A minibinder for a Fur family peroxide stress regulator

The target was a bacterial Fur family peroxide stress response transcriptional regulator.

Target sequence: MAVTKYSRQREAIKEYLMQTKEHPTADMIYLKIREKYPNISLGTVYRNLNFLAEKGEIIKLDGIDGSDRFDAKTKPHYHFMCNKCQKILDLEIESIDHINELAGKNFNGKIEGHITYFYGKCPDCIIN

Starting binder sequence: SKERERLLKELQRLSKEFEELAAKSPQNYDEYIQMFKDYIEKEDIEDMSYGIKIIKRLIRKLQ

Structure prediction before any mutation:
Amino acid sequence: MAVTKYSRQREAIKEYLMQTKEHPTADMIYLKIREKYPNISLGTVYRNLNFLAEKGEIIKLDGIDGSDRFDAKTKPHYHFMCNKCQKILDLEIESIDHINELAGKNFNGKIEGHITYFYGKCPDCIIN
Amino acid sequence: SKERERLLKELQRLSKEFEELAAKSPQNYDEYIQMFKDYIEKEDIEDMSYGIKIIKRLIRKLQ
Repeated sequence: MAVTKYSRQREAIKEYLMQTKEHPTADMIYLKIREKYPNISLGTVYRNLNFLAEKGEIIKLDGIDGSDRFDAKTKPHYHFMCNKCQKILDLEIESIDHINELAGKNFNGKIEGHITYFYGKCPDCIIN
Repeated sequence: SKERERLLKELQRLSKEFEELAAKSPQNYDEYIQMFKDYIEKEDIEDMSYGIKIIKRLIRKLQ
């Protein structure tokens, strides 16, 4: 059976996310994918994004503005959120695993990880 | 249905507000404006529901 139109669109979405360093919203992805697939629906884009996230092939992030943002880099890493322009950037640092040990000092559960967002003004926004 | 009509009226109201705000912005929002018009024309419940979420976010950004 031939590859479905749905599968090609999903691969295009993943490929775009792998190439961009932006953490786009679903509507930004939709507008980009329409350049190649003009008949794609916004609903199809959301379904493919949720499918990829559920399979662990991309990460869904919560934006400060309440939007979902998406990132193809699935290895543990940290994000920076600019509180002026609302861009999300990757920080090039190693995981800070001692935070888990600190959090577990008086906690009898098993801590397996943490989620930390950094925020402030990005390089472009500190100039203004 | 009732849901379709409610979503259509809400998206039409928000689209008018968005166009007024976008006209004052230095950024180009023409692709978004056309997207919302297409959803209003088609009246697809799923597209309109997503469109309402998106347009509300954009209005907040522009205010």

All structures and changes in binding described here came from prediction, not from measurement.

The first candidate carried the binder mutations Y39D+I54V. Y39, in helix 2, had hydrogen-bonded to target Y30 and packed against target Y30 and L42, while I54, in helix 3, had rested on target D27 and L42. The predicted result was a setback relative to the parent, the best design so far. D39 only grazed target L42, and V54 kept just the contact with target D27. Both shorter side chains withdrew from the leucine, probably leaving this hydrophobic surface poorly covered.

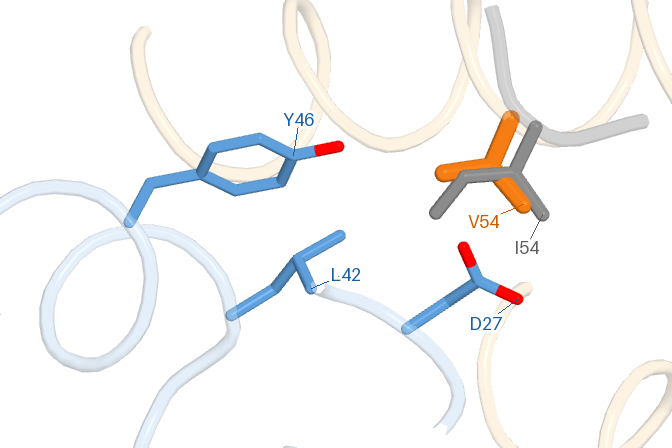
I54V beside target D27, L42 and Y46, with the old side chain in gray, the new one in orange and target residues in blue. In every panel, a dashed line is a polar contact in that particular model; the description keeps to bonds found in a majority of the models.

Y50H+R57M altered helix 3, where Y50 had lain against target L42, G43 and Y46, and R57 had formed a salt bridge with target D27. Following these mutations, the modelled complex was far less stable. No reliable binding pose emerged. Methionine cannot replace arginine's charge, which offered one explanation, although this candidate alone could not separate the two mutations.

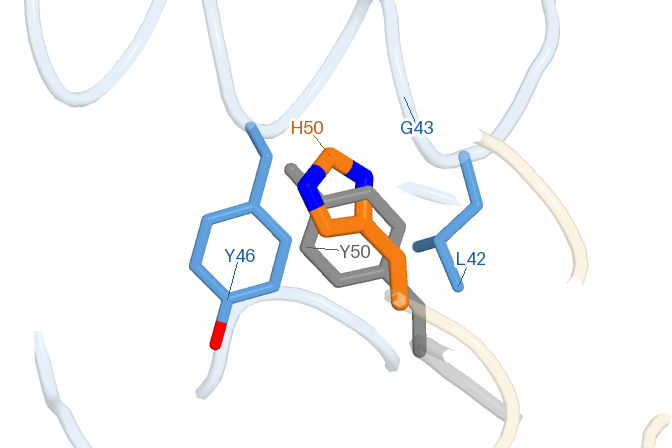
Y50H with target L42, G43 and Y46.

E46D+R60K shortened two charged side chains in helix 3. E46 had packed against target G43 and formed a salt bridge with target R47, whereas R60 had only brushed target D65. Grafting the pair onto the parent loosened its predicted grip. D46 scarcely reached target R47 and K60 made no lasting contact, although binder D47 gained a hydrogen bond to the backbone of target L42. Aspartate keeps glutamate's charge but is one methylene shorter, apparently too short for this salt bridge.

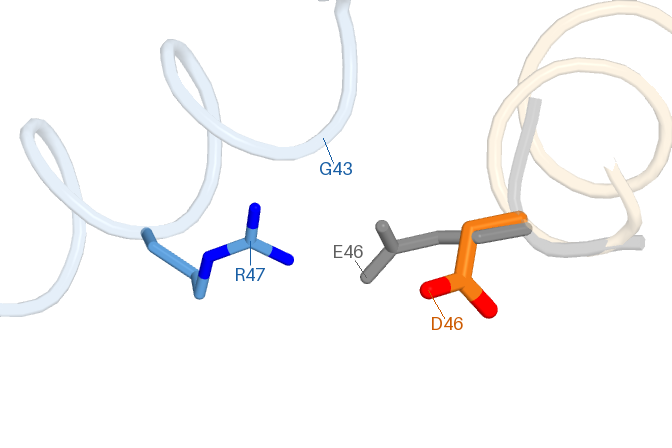
E46D with target G43 and R47.

E43R+Y50H combined a charge reversal at a binder loop position that had no stable target contact with replacement of the tyrosine lying on target L42, G43 and Y46. The candidate's computed affinity appeared higher than the parent's, and it became the new parent. R43 also stayed clear of the target, while the smaller H50 ring still packed against target L42 and Y46. These contacts did not explain the gain, and neither mutation could be credited alone. Histidine was evidently tolerated, however, which pointed to R57M as the likelier cause of the earlier loss.

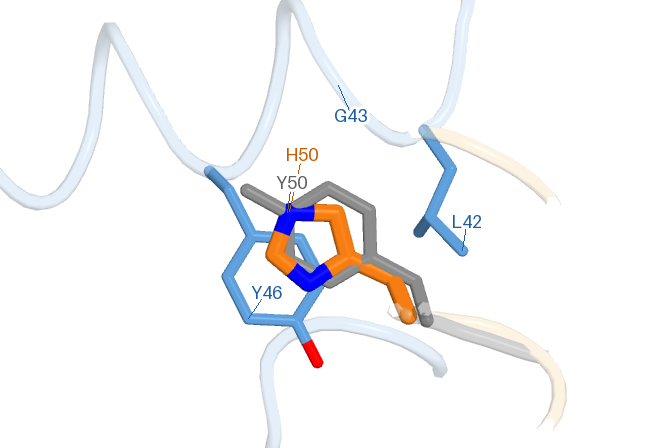
Y50H beside target L42, G43 and Y46.

E17K+E46D changed a helix 1 glutamate that made no regular contact with the target, along with the glutamate that paired with target R47. This candidate was predicted to engage the target much less strongly than the parent did. K17 remained out of contact, D46 again hardly reached target R47, and binder Y39 lost its hydrogen bond to target Y30. Losing both polar interactions may account for the size of the drop, though a contribution from E17K could not be excluded.

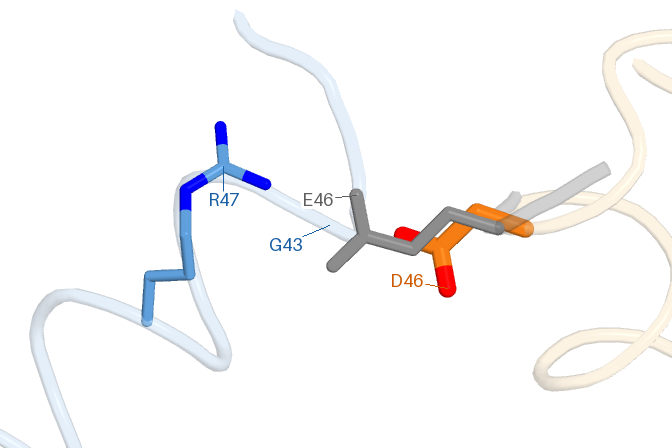
E46D beside target G43 and R47.

D38E+R57H involved two salt-bridging residues. In the current parent, D38 of helix 2 paired with target R34, and R57 paired with target D27 and D65, also packing against the latter. The prediction amounted to a large setback. The binder could not be placed with confidence. Histidine is short and mostly uncharged at neutral pH, so it probably could not link the two aspartates, though lengthening D38 may also have mattered.

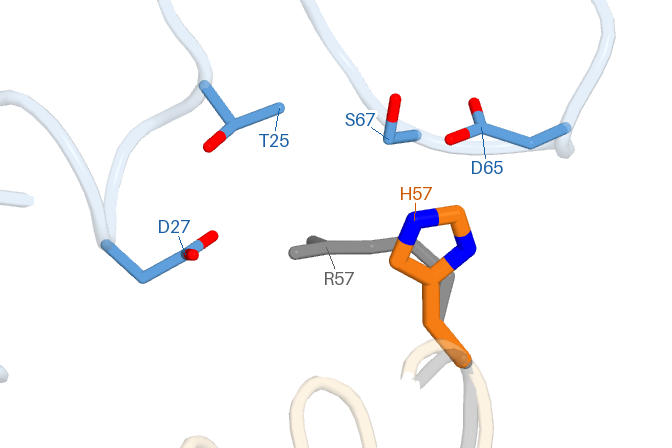
R57H, overlaid on the earlier design's pose, with target T25, D27, D65 and S67.

D38G+D47Y replaced the partner of target R34 and the helix 3 aspartate that hydrogen-bonded to the backbone of target L42 and G43. With these mutations, the complex was expected to be far less stable. Its geometry was left uncertain. A small carboxylate is well suited to accepting hydrogen bonds from backbone amides, and a bulky tyrosine probably could not do the same here. Glycine also removed a charge and may have weakened helix 2.

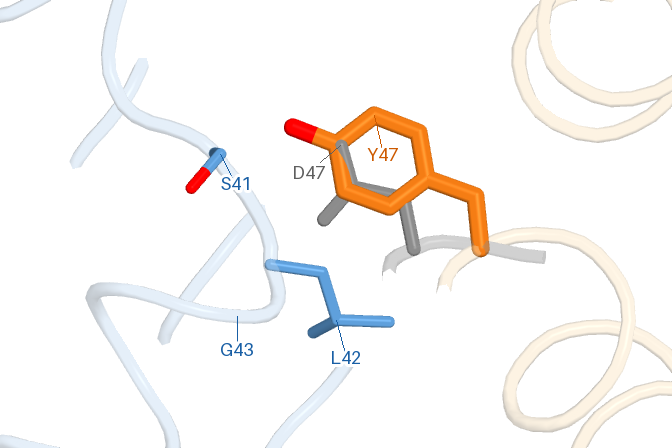
D47Y with target S41, L42 and G43.

M35W+R57L changed the helix 2 methionine resting on target Y30 and the arginine bridging target D27 and D65. Introducing them greatly weakened the parent's modelled hold on the target. No dependable pose was found. Leucine offered the aspartates no countercharge, consistent with the other replacements of R57, and the rigid tryptophan may have crowded a space that flexible methionine had fitted.

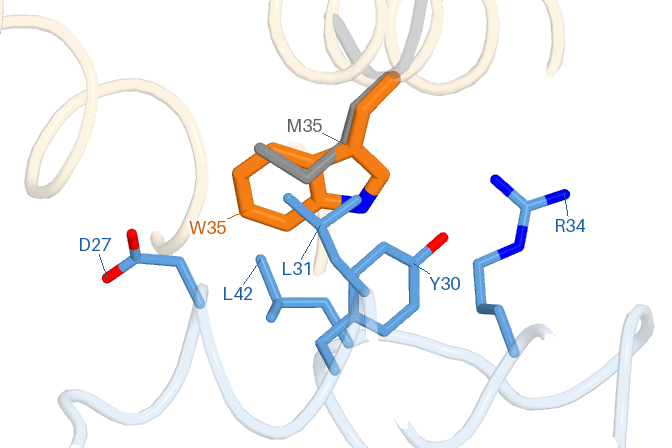
M35W, overlaid on the earlier design's pose, with target D27, Y30, L31, R34 and L42.

D47L+G51F altered neighbouring turns of helix 3, where D47 had bonded to the backbone of target L42 and G43, and G51 had made only glancing contact with target L42. Predicted affinity fell far below the parent's. The model gave no trustworthy arrangement of the two chains. Leucine's side chain cannot accept hydrogen bonds, a likely cost beside the target backbone, while phenylalanine added considerable bulk close by.

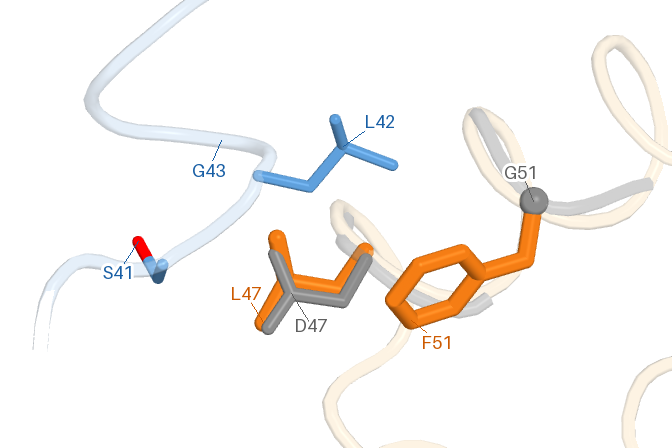
D47L+G51F, overlaid on the earlier design's pose, with target S41, L42 and G43.

Y39W+G51F enlarged the tyrosine that bonded to target Y30 and covered target Y30 and L42, together with the glycine at the edge of target L42. The candidate was modelled as binding less strongly than the parent. W39 preserved the tyrosine's contacts, F51 packed against target L42, and binder M35 reached target L31. However, binder E46 lost its packing on target G43, and binder E31 came near the like-charged target E35. The extra bulk seemed to shift the interface unfavorably. Because a pose survived with F51, D47L looked the more damaging part of the previous candidate.

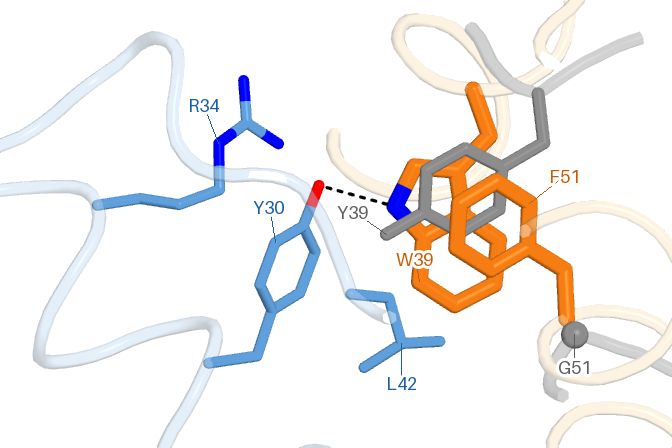
Y39W+G51F with target Y30, R34 and L42.

D47M+H50I put hydrophobic side chains in place of the aspartate bonded to the target backbone and the histidine lying on target L42 and Y46. The computed outcome was a severe setback. No convincing pose remained. Methionine presumably gave up the backbone hydrogen bonds, and branched isoleucine may have fitted poorly where flat rings had served.

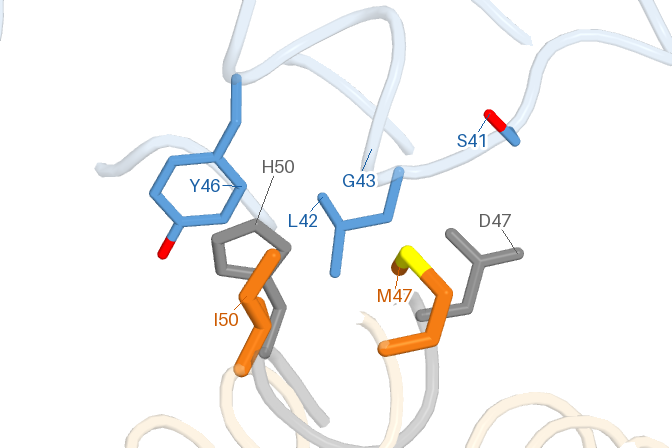
D47M+H50I with target S41, L42, G43 and Y46.

E19L+G51A changed a helix 1 residue with no persistent target contact and the glycine that skimmed target L42. Following these mutations, the predicted complex was more stable, and the candidate became the parent. L19 stayed away from the target and A51 still only grazed target L42. Elsewhere, binder M35 gained packing against that leucine, and binder Y39 gained a hydrogen bond to its backbone. Alanine favors helices more than glycine does and may have steadied helix 3 without crowding, but its effect could not be separated from that of E19L.

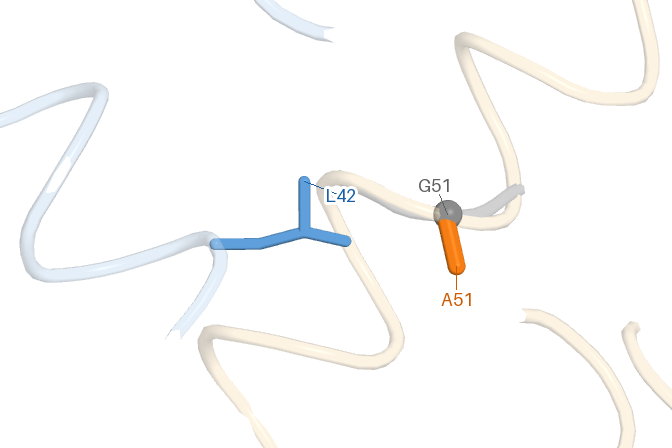
G51A with target L42.

E46D+R60E shortened the partner of target R47 and reversed the charge of the arginine that lightly touched target D65. Adding the pair to the parent slackened its predicted grip. D46 once more made only marginal contact with target R47, and E60 had no steady partner. E46D had now accompanied a loss alongside three different mutations, strengthening the inference that reach mattered as well as charge.

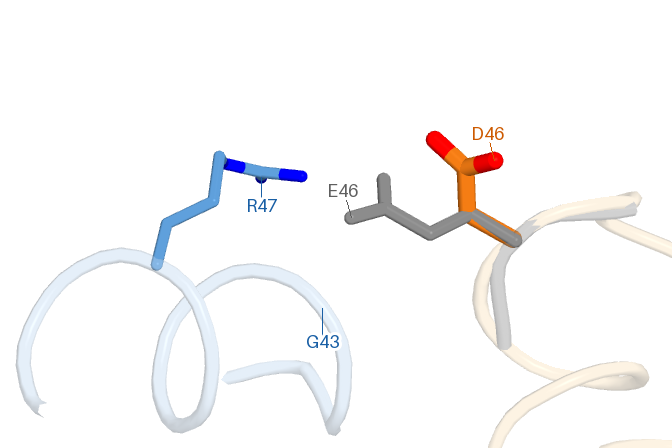
E46D near target G43 and R47.

E46R+D47E changed the glutamate paired with target R47 and the adjacent aspartate, which in this parent bonded to the backbone of target G43. The candidate's modelled affinity appeared lower than the parent's. R46 made no stable target contact, whereas E47 bonded to the backbone of both target L42 and G43. Binder M35 moved from target L42 to L31, and binder E31 approached the like-charged target E35. Since the backbone bonding survived, exchanging a salt bridge for a like charge was the more plausible cause.

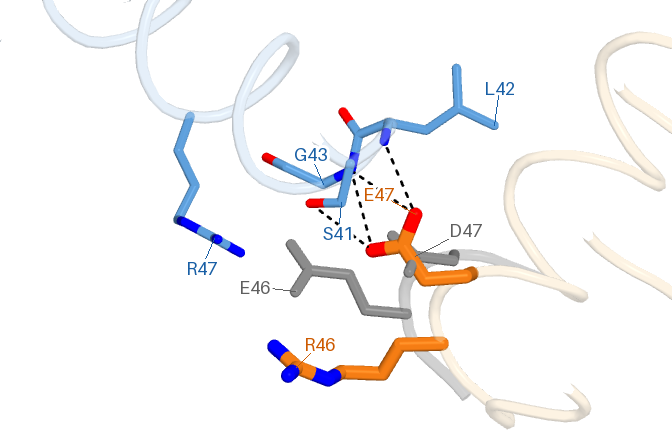
E46R+D47E with target S41, L42, G43 and R47.

E31W+R57N replaced a helix 2 glutamate that leaned on target L31 and the arginine held between target D27 and D65. This candidate was expected to bind much more weakly than the parent. Its placement on the target was unreliable. Asparagine is polar but lacks arginine's length and charge, which fitted the pattern at position 57 and left the effect of tryptophan unresolved.

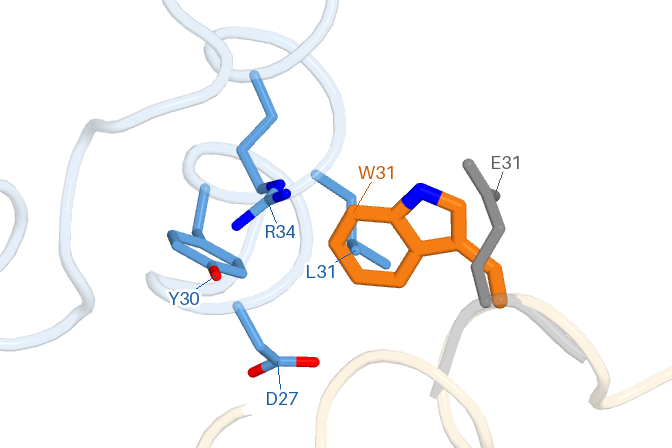
E31W, overlaid on the earlier design's pose, with target D27, Y30, L31 and R34.

D47N+A51K changed the aspartate bonded to the backbone of target G43 and the alanine bordering target L42. The forecast was a major setback. No well-defined pose resulted. Asparagine matches aspartate in size, so the lost negative charge may have mattered, but a long, charged lysine beside the target leucine could also have disrupted the fit.

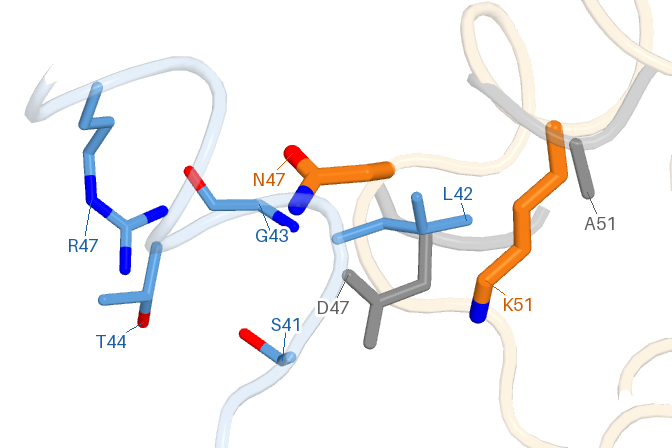
D47N+A51K, overlaid on the earlier design's pose, with target S41, L42, G43, T44 and R47.

M35H+E46A replaced the methionine covering target Y30 and L42 and the glutamate that contacted target G43 and R47. After these mutations, the computed complex was far less stable. The binding mode could not be established. Alanine could not form the salt bridge, and histidine put a polar ring on a largely hydrophobic patch, so both may have contributed.

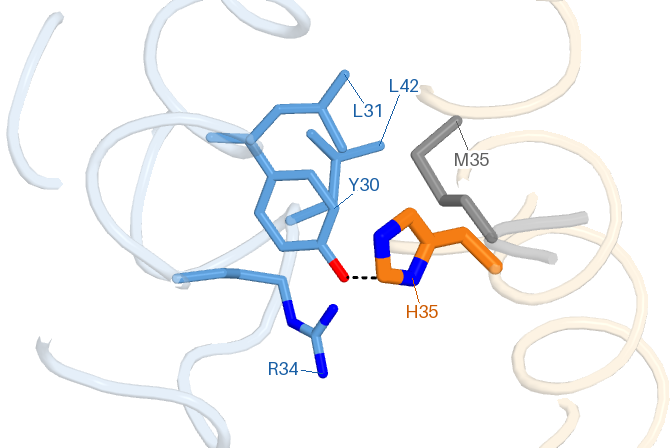
M35H with target Y30, L31, R34 and L42.

The best design was therefore the one that carried E43R+Y50H and then E19L+G51A. It had a confidently modelled interface and was predicted to bind far better than the starting binder.

Final binder sequence: SKERERLLKELQRLSKEFLELAAKSPQNYDEYIQMFKDYIEKRDIEDMSHAIKIIKRLIRKLQ

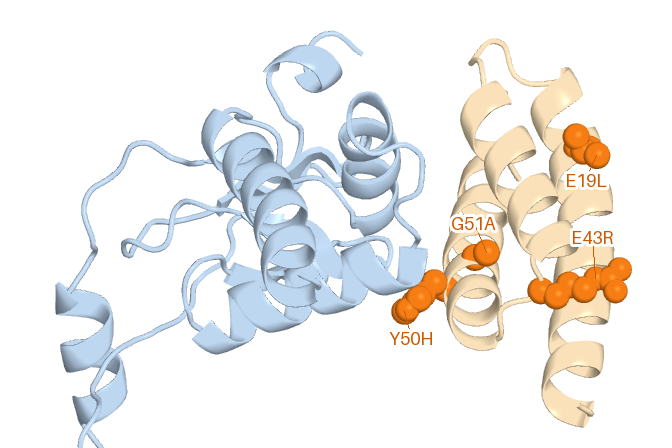
The whole final complex, with the target in pale blue, the binder in pale orange and the side chains that differ from the start as orange spheres.

Although mutations were always tested in pairs, the predictions favored a consistent arrangement, with close packing around target Y30 and L42. On the binder, this meant flexible, hydrophobic M35, aromatic and hydrogen-bonding Y39, a flat ring such as histidine at position 50, I54 long enough to reach the leucine, and a small residue such as alanine at position 51. Binder E31 and Y32 covered target L31, and Y32, which was never varied, also hydrogen-bonded to target D27.

Around this patch, the predictions favored three charged anchors on binder helix 3: glutamate at position 46 to reach target R47, a carboxylate at position 47 for the backbone around target G43, and arginine at position 57 for target D27 and D65. They argued against shortening E46 or reversing its charge, neutralizing any of these anchors, and crowding the packed surface with larger side chains.